Biochemist: The target is a sulfurtransferase: MAIEANGKTFETDEEGYLVNLSEWEPAVAEVMAKEDDLELTDEHWDIINFLREYYEEYQIAPAVRVLTKAVGKKLGKEKGNSKYLYALFPYGPGKQACRFAGLPKPTGCI

The starting antibody Fv is: VH: EVQLLESGGGLVQPGGSLRLSCAASGFTFSSYDMAWVRQAPGKGLEWVSLLYDDGSQAYYADSVKGRFTISRDNSKNTLFLQMNRLRVEDTAVYFCVRIHEASLYTIDLWGRGTLVTVSS VL: DIQMTQSPSTLSASVGDRVTMTCRASQTIHKFLAWYQQKPGKAPKLLIYQASILQSGIPSRFSGSGSGTEFTLTISSLQPDDVATYYCQQDYDSSTFGLGTKVEIK

Predicted starting complex, target first:
Amino acid sequence: MAIEANGKTFETDEEGYLVNLSEWEPAVAEVMAKEDDLELTDEHWDIINFLREYYEEYQIAPAVRVLTKAVGKKLGKEKGNSKYLYALFPYGPGKQACRFAGLPKPTGCI
Amino acid sequence: EVQLLESGGGLVQPGGSLRLSCAASGFTFSSYDMAWVRQAPGKGLEWVSLLYDDGSQAYYADSVKGRFTISRDNSKNTLFLQMNRLRVEDTAVYFCVRIHEASLYTIDLWGRGTLVTVSS
Amino acid sequence: DIQMTQSPSTLSASVGDRVTMTCRASQTIHKFLAWYQQKPGKAPKLLIYQASILQSGIPSRFSGSGSGTEFTLTISSLQPDDVATYYCQQDYDSSTFGLGTKVEIK
């Protein structure tokens, strides 16, 4: 599978995850989001950037609970919940957000 | 053995204060979000308050907001609930609870509970 | 806020019966649902989380199913030890509990 962004072709697996994670660039996230009928807002990019920083440090996609608590610490407890994350990533905040961020498919609870 | 032991409940007049304590043992307390859930006699379960593992964020039910304060001392493996301006409707068994590490609010460990009675 | 409606309020069945009870959310909570068992005079105990995952140490006769707004807890063969009140809880947006289903033996 593949997607086109910035005049480049990026290989993806059967679930739409980037095969070569080091090739990721922001345009990949925009194309993937558009395929899901989403426009990425500043709130989306806050989550995507957190995920990329986390992966750079730990070399593993964070569990959804870790992501959600980080949102709660940064944006307040009102937004540190699954409802807020599902509003941003309707197809699953762990799976969809990691895919846009160019991370591997998250392990553990969804 | 993994357990939570509450203390500090009792009889108090409306407008009074109580401080509940919860001693944790058998697990790494500082790694878990902790909470208080209450149950009025013969009634269902009601969420009261939650505190993140590092103490950085707290949640309160609307019914207790501004009157109750949740806190923790990770060096002593202890969770607290300061209850001020108590009302008759605060009468309940108060459970100290541990949050499942893979969830936000799912409870995998309950204490025995401590009874708080608010009566004129 | 998300209201959780449990039915029936009370359920009477014989030992060995297949028992089902339901929990309905006022809006979608996806699979963010837990089930608890509470025996008289005791603290609750977690049975099921994420709608269908059995907690460690819970007998396999308990199972959960559903997603979205409708969820079911099933006891495949009711035992005397299962006399209790069962609560559902949403874990999607500021946790709330259902009012419970009391299970009795005929």
């Amino acid at each position: 599978m593949a997607i086109e962004a910035n005049g480049k072709t990026f290989e993806t697996d059967e679930e739409g995850y980037l095969v070569n994670l080091s090739e990721w660039e922001p345009a990949v996230a925009e194309v993937m989001a558009k395929e899901d009928d989403l426009e990425l807002t500043d709130e989306h990019w806050d989550i995507i950037n957190f995920l990329r920083e986390y992966y750079e440090e730990y070399q593993i996609a964070p569990a959804v609970r870790v992501l959600t608590k980080a949102v709660g610490k940064k944006l307040g407890k009102e937004k540190g919940n699954s409802k807020y994350l599902y509003a941003l990533f309707p197809y699953g905040p762990g799976k969809q957000a990691c895919r846009f961020a160019g991370l591997p498919k998250p392990t553990g609870c969804i | 053995e993994v357990q939570l032991l509450e203390s500090g409940g009792g009889l108090v007049q409306p407008g009074g204060s109580l401080r509940l304590s919860c001693a944790a043992s058998g697990f790494t307390f500082s790694s878990y979000d902790m909470a208080w859930v209450r149950q009025a006699p013969g009634k269902g379960l009601e969420w009261v308050s939650l505190l993140y593992d590092d103490g950085s964020q707290a949640y309160y039910a609307d019914s207790v907001k501004g009157r109750f304060t949740i806190s923790r001392d990770n060096s002593k493996n202890t969770l607290f609930l300061q209850m001020n301006r108590l009302r008759v409707e605060d009468t309940a068994v108060y459970f100290c609870v541990r949050i499942h590490e893979a969830s936000l609010y799912t409870i995998d460990l309950w204490g025995r509970g401590t009874l708080v009675t608010v009566s004129s | 806020d998300i209201q959780m409606t449990q039915s029936p309020s009370t359920l009477s069945a014989s030992v060995g019966d297949r028992v089902t009870m339901t929990c309905r959310a006022s809006q979608t909570i996806h699979k963010f649902l837990a089930w608890y068992q509470q025996k008289p005079g005791k603290a609750p105990k977690l049975l099921i989380y994420q709608a269908s995952i059995l907690q460690s140490g819970i007998p396999s006769r308990f199972s959960g199913s559903g997603s979205g707004t409708e969820f079911t807890l099933t006891i495949s063969s009711l035992q005397p030890d299962d006399v209790a009140t069962y609560y559902c809880q949403q874990d999607y947006d500021s946790s709330t509990f259902g009012l419970g289903t009391k299970v009795e033996i005929k």

Structural biologist: All structures and changes in binding here are predicted, not measured.

Biochemist: Numbering sequentially along each chain, what does light-chain F32->L do? This CDR-L1 ring rests against target S82 and Y86.

Structural biologist: Predicted affinity is about the same, so the starting design remains the running best. Leucine only grazes those residues, which suggests that the ring's close fit is not essential here.

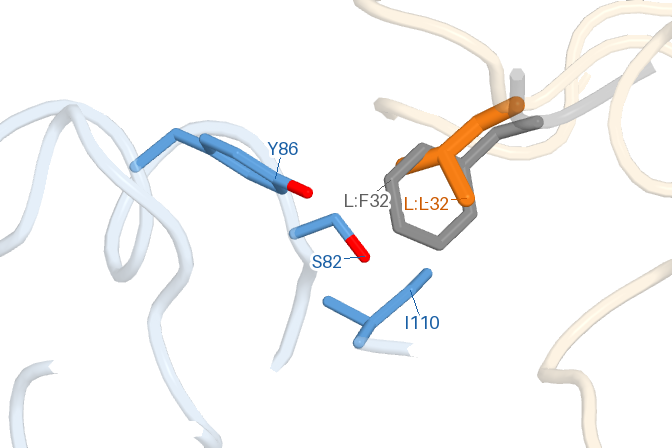
Light-chain F32->L by target S82, Y86 and I110, with the old side chain gray, the new one orange and target residues blue. In every panel, a dashed line is a polar contact in that particular model; the description keeps to bonds found in a majority of the models.

Biochemist: What about heavy-chain S103->D + light-chain H30->M? The CDR-H3 serine has a backbone hydrogen bond to target R65, and the CDR-L1 histidine leans on target Y86.

Structural biologist: The modelled interaction gets weaker, and neither is kept. No reliable pose emerges, so I can't say which contact suffers or which substitution is responsible.

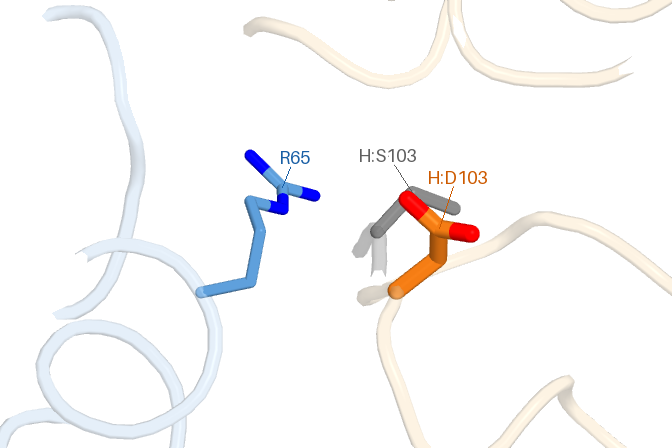
Heavy-chain S103->D beside target R65.

Biochemist: Heavy-chain E101, in CDR-H3, also has a backbone hydrogen bond to target R65. How does E101->D fare?

Structural biologist: Predicted affinity falls, so glutamate stays. Aspartate offers the same charge on a shorter side chain, but the pose is too uncertain for contacts to explain the loss.

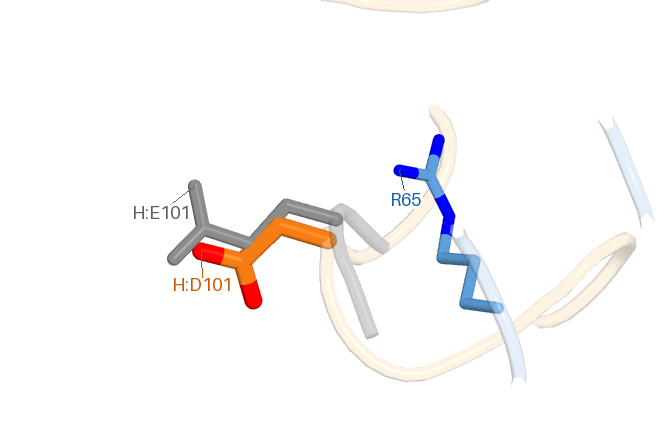
Heavy-chain E101->D with target R65.

Biochemist: And heavy-chain D54->S? That CDR-H2 aspartate forms a salt bridge with target K73.

Structural biologist: This design is expected to be a far weaker binder and is set aside. It has no dependable pose, but a neutral serine cannot balance the lysine's charge, so losing the salt bridge is the likely cause.

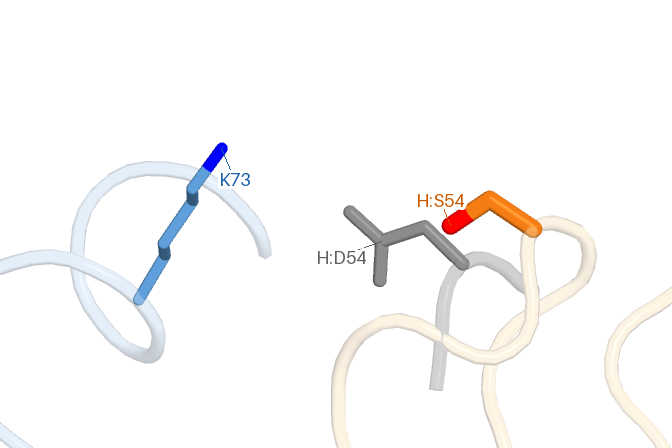
Heavy-chain D54->S near target K73.

Biochemist: In the same loop, heavy-chain Q57 lies against target K73. What happens with Q57->V?

Structural biologist: Predicted affinity rises, making this the running best. Valine contacts both K73 and K77 of the target. Lysine has a long hydrocarbon stem beneath its charged tip, and a compact nonpolar side chain probably suits those stems better than glutamine does.

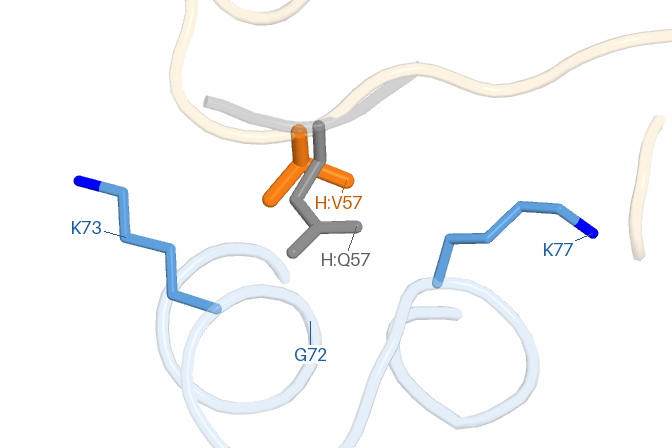
Heavy-chain Q57->V with target G72, K73 and K77.

Biochemist: How about heavy-chain D54->W + light-chain F32->Y? The aspartate pairs with target K73, while the phenylalanine now touches target S82, Y86 and I110.

Structural biologist: The pair is predicted to be very harmful and is dropped. The antibody cannot be placed with confidence. Removing the aspartate's charge again could account for it, though tryptophan's bulk or tyrosine's hydroxyl may contribute.

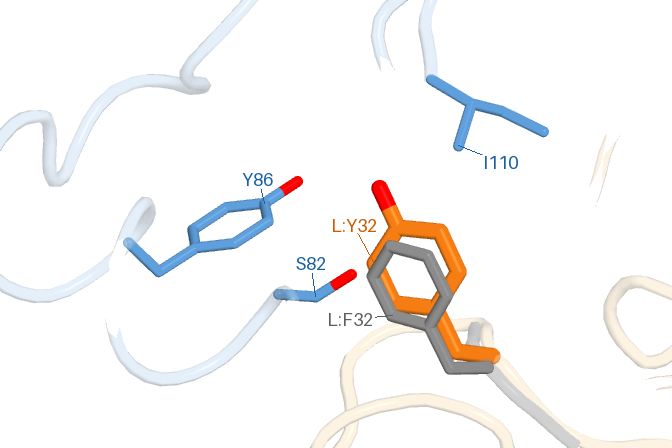
Light-chain F32->Y, laid onto the earlier design's pose, with target S82, Y86 and I110.

Biochemist: In CDR-L3, what about light-chain D91->E + Y92->F? The aspartate just brushes target S82. The tyrosine sits against target S82, K83 and Y86, with backbone-to-backbone hydrogen bonds to S82 and K83.

Structural biologist: The modelled interaction gets stronger, and both join the running best. The new residues make the same contacts as the old, while heavy-chain L104 loses touch with target N81, so the contacts don't explain the gain. Neither substitution can be credited alone.

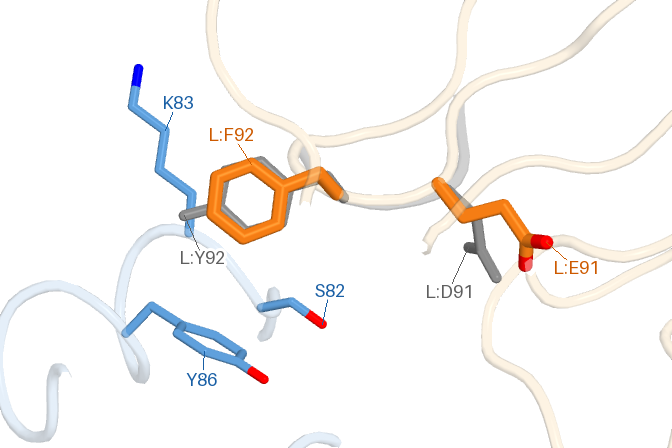
Light-chain D91->E + Y92->F with target S82, K83 and Y86.

Biochemist: Then light-chain F92->G, replacing the residue that now holds those contacts with target S82, K83 and Y86?

Structural biologist: Predicted affinity falls steeply, and phenylalanine stays. No trustworthy pose is found. Glycine removes the ring's packing surface, and its flexibility may also loosen the backbone that hydrogen-bonds to the target.

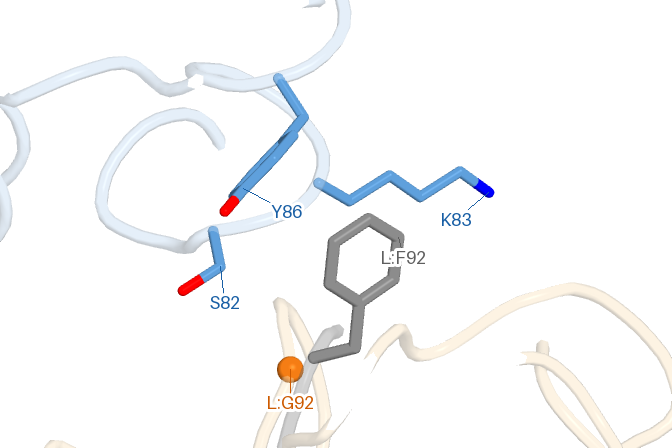
Light-chain F92->G, laid onto the earlier design's pose, with target S82, K83 and Y86.

Biochemist: What of heavy-chain A58->F + light-chain F92->M? The CDR-H2 alanine has a backbone hydrogen bond to target K77, and the phenylalanine meets target S82, K83 and Y86.

Structural biologist: A much weaker binder is expected, so both are discarded. The binding geometry is unresolved. Flexible methionine may be a poor stand-in for a flat ring, or the new heavy-chain ring may crowd its loop; this design cannot separate the two.

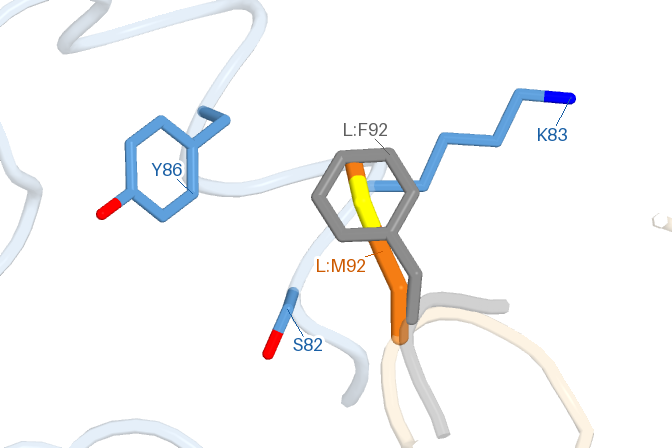
Light-chain F92->M beside target S82, K83 and Y86.

Biochemist: Back at the ring touching target S82, Y86 and I110, what does light-chain F32->V do?

Structural biologist: It is predicted to be harmful and isn't kept. Valine retains only a glancing contact with target S82. Leucine is tolerated in the starting design, so perhaps valine is too short or branches too near the backbone, although the two backgrounds differ.

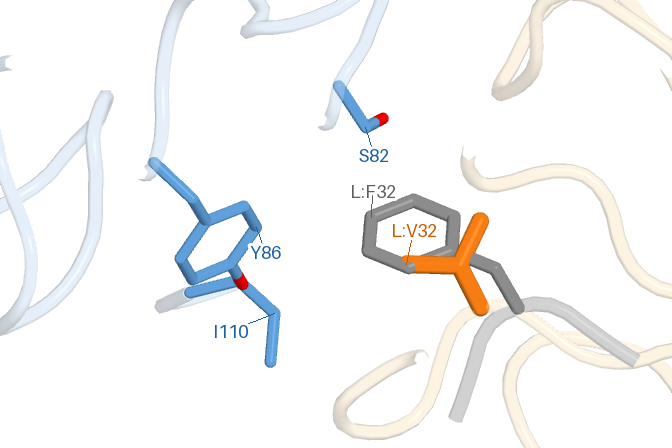
Light-chain F32->V with target S82, Y86 and I110.

Biochemist: Heavy-chain Y52, in CDR-H2, lies along target K69 and K73. What about Y52->G?

Structural biologist: The modelled interaction gets far weaker, so tyrosine remains. Without a convincing pose I can only infer that its ring supports the stems of lysines that neighbouring aspartates hold by their charges. Glycine would leave a gap there.

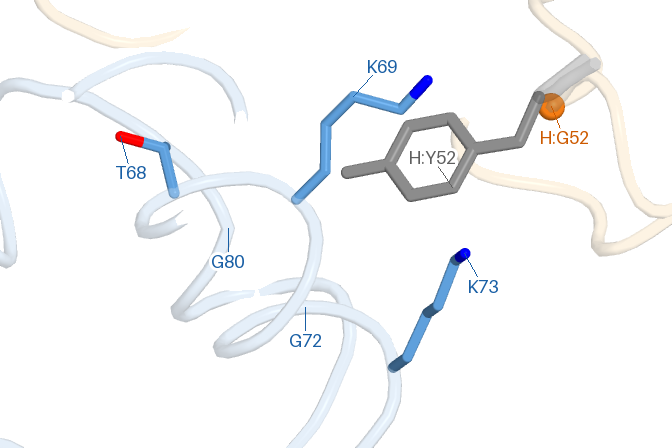
Heavy-chain Y52->G, laid onto the earlier design's pose, with target T68, K69, G72, K73 and G80.

Biochemist: And heavy-chain A58->W, at the alanine with the backbone hydrogen bond to target K77?

Structural biologist: Predicted affinity falls, and the running best stands. Tryptophan keeps that bond and adds packing against target G72, K77 and G80. However, heavy-chain V57 comes away from target K73 and K77, and heavy-chain Y59 loses its hydrogen bond to the K77 backbone. The large ring seems to cost its neighbours more than it contributes.

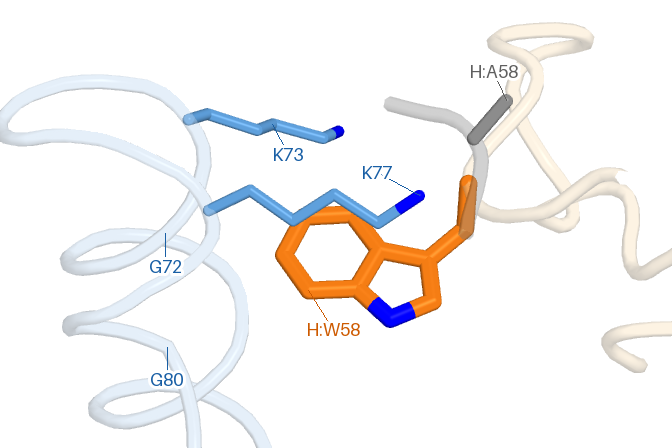
Heavy-chain A58->W among target G72, K73, K77 and G80.

Biochemist: In CDR-H3, heavy-chain L104 rests on target T68. How does L104->F do?

Structural biologist: That design is expected to be a weaker binder, so leucine is retained. Phenylalanine touches target K69 as well as T68, so lost contact isn't the explanation. The rigid ring may simply fit this spot less comfortably.

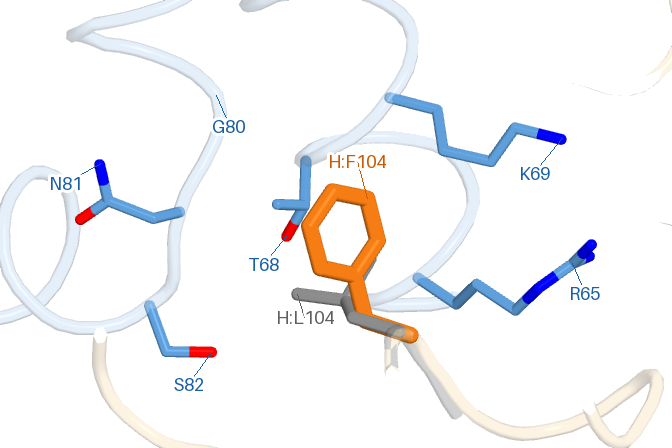
Heavy-chain L104->F with target R65, T68, K69, G80, N81 and S82.

Biochemist: What about heavy-chain I107->A? This CDR-H3 isoleucine has no consistent contact with the target.

Structural biologist: It is predicted to be helpful and enters the running best. Alanine makes no lasting contact either, so the contacts offer no explanation. An indirect effect on how the loop settles is possible.

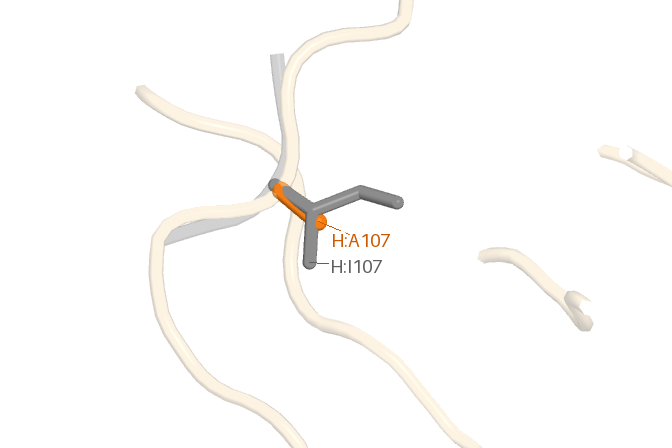
Heavy-chain I107->A, with no target residue close enough to draw.

Biochemist: Next is heavy-chain A58->V + light-chain Q27->N. The alanine has its backbone bond to target K77, and the CDR-L1 glutamine skims target K83.

Structural biologist: Predicted affinity falls sharply, and neither is carried forward. Valine hardly reaches target K77, and asparagine has no stable target contact. Heavy-chain V57 also loses target K73, while heavy-chain Y59 loses its packing and hydrogen bond with K77. As with tryptophan, extra bulk at heavy-chain 58 may disturb the loop, though the light-chain substitution could share the blame.

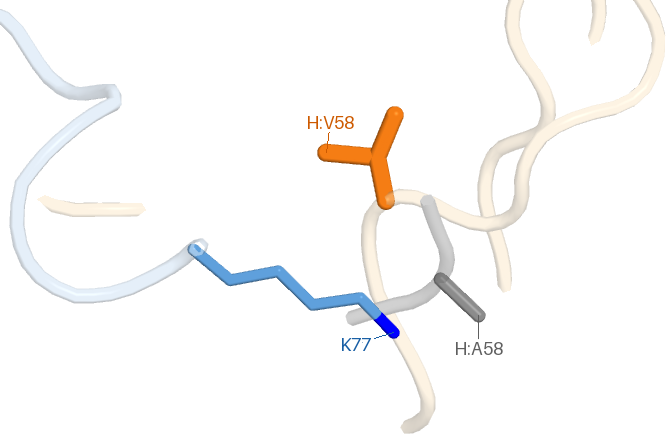
Heavy-chain A58->V beside target K77.

Biochemist: Light-chain K31, in CDR-L1, makes no persistent target contact. What does K31->Q bring?

Structural biologist: It is predicted to be harmless but no real help, so the running best is unchanged. Glutamine does settle against target I110, a contact that apparently adds little.

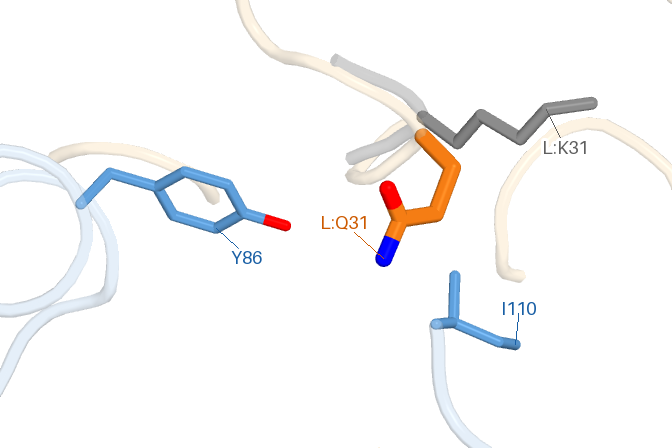
Light-chain K31->Q near target Y86 and I110.

Biochemist: And heavy-chain E101->D + light-chain K31->Q? The glutamate has the backbone bond to target R65, and the lysine has no regular partner on the target.

Structural biologist: The modelled interaction holds about level, and the pair isn't adopted. Aspartate only grazes target R65, while glutamine again meets target I110. E101->D alone is predicted to harm the starting design, so either glutamine compensates or the substitutions kept since then make it easier to tolerate.

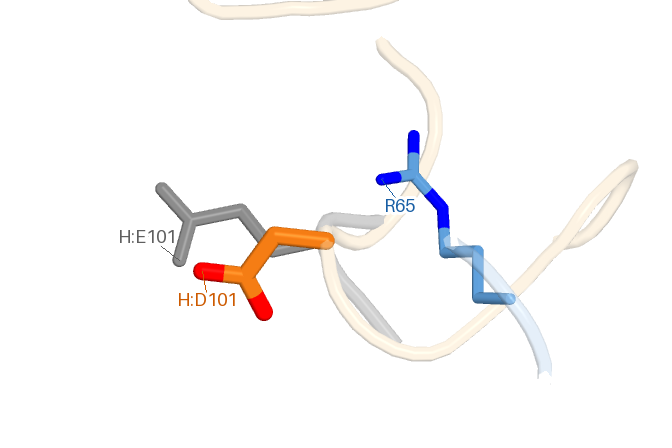
Heavy-chain E101->D next to target R65.

Biochemist: What about heavy-chain S103->N, at the serine with a backbone hydrogen bond to target R65?

Structural biologist: Predicted affinity falls, so serine stays. Asparagine loses the bond and is left scarcely touching the arginine. A small side chain may let the backbone approach, which would also fit the earlier design containing S103->D.

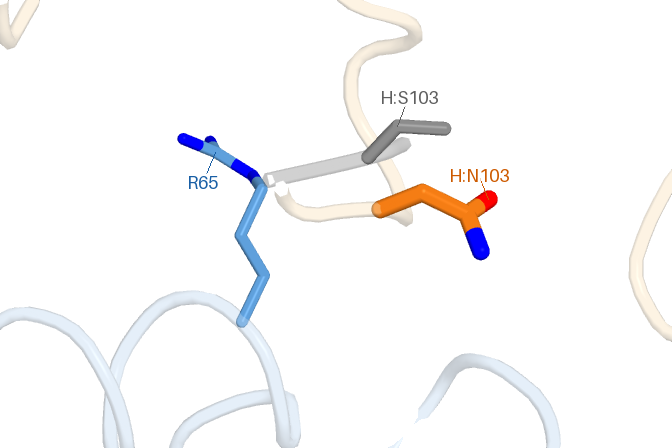
Heavy-chain S103->N with target R65.

Biochemist: Which design comes out best overall?

Structural biologist: The one with heavy-chain Q57->V + I107->A and light-chain D91->E + Y92->F. It is expected to be a far stronger binder than the start, and its interface is confidently predicted. Its sequence is: VH: EVQLLESGGGLVQPGGSLRLSCAASGFTFSSYDMAWVRQAPGKGLEWVSLLYDDGSVAYYADSVKGRFTISRDNSKNTLFLQMNRLRVEDTAVYFCVRIHEASLYTADLWGRGTLVTVSS VL: DIQMTQSPSTLSASVGDRVTMTCRASQTIHKFLAWYQQKPGKAPKLLIYQASILQSGIPSRFSGSGSGTEFTLTISSLQPDDVATYYCQQEFDSSTFGLGTKVEIK

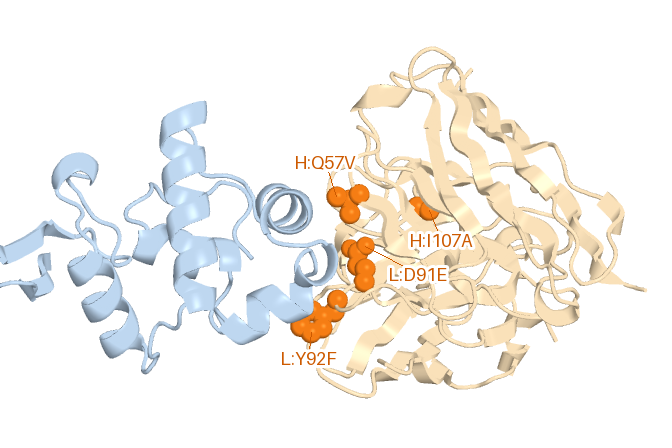
The whole final complex, with the target pale blue, the binder pale orange and side chains that differ from the start as orange spheres.

Biochemist: So what does this target want from a binder?

Structural biologist: The predictions favor acids for its positive charges and nonpolar surfaces for its lysine stems. Heavy-chain D33 pairs with target R65 and K69, heavy-chain D53 with K69, heavy-chain D54 with K73, and light-chain D93 with K83, although only D54 is probed by substitution. Around target K69, K73 and K77, they favor a ring at heavy-chain 52, compact valine at 57 and small alanine at 58, leaving heavy-chain Y59 free to bond to the backbone of target K77 and G80.

In heavy-chain CDR-H3, they favor S103 alongside E101 for backbone bonds to target R65, leucine at 104 against target T68, and alanine at 107. On the light chain, they favor phenylalanine at 92, introduced together with E91, against target S82, K83 and Y86, and a hydrophobic side chain larger than valine at 32.

They argue against removing the charge at heavy-chain 54, stripping the rings from heavy-chain 52 or light-chain 92, and enlarging heavy-chain 58, 103 or 104, even where the bigger side chain touches more of the target.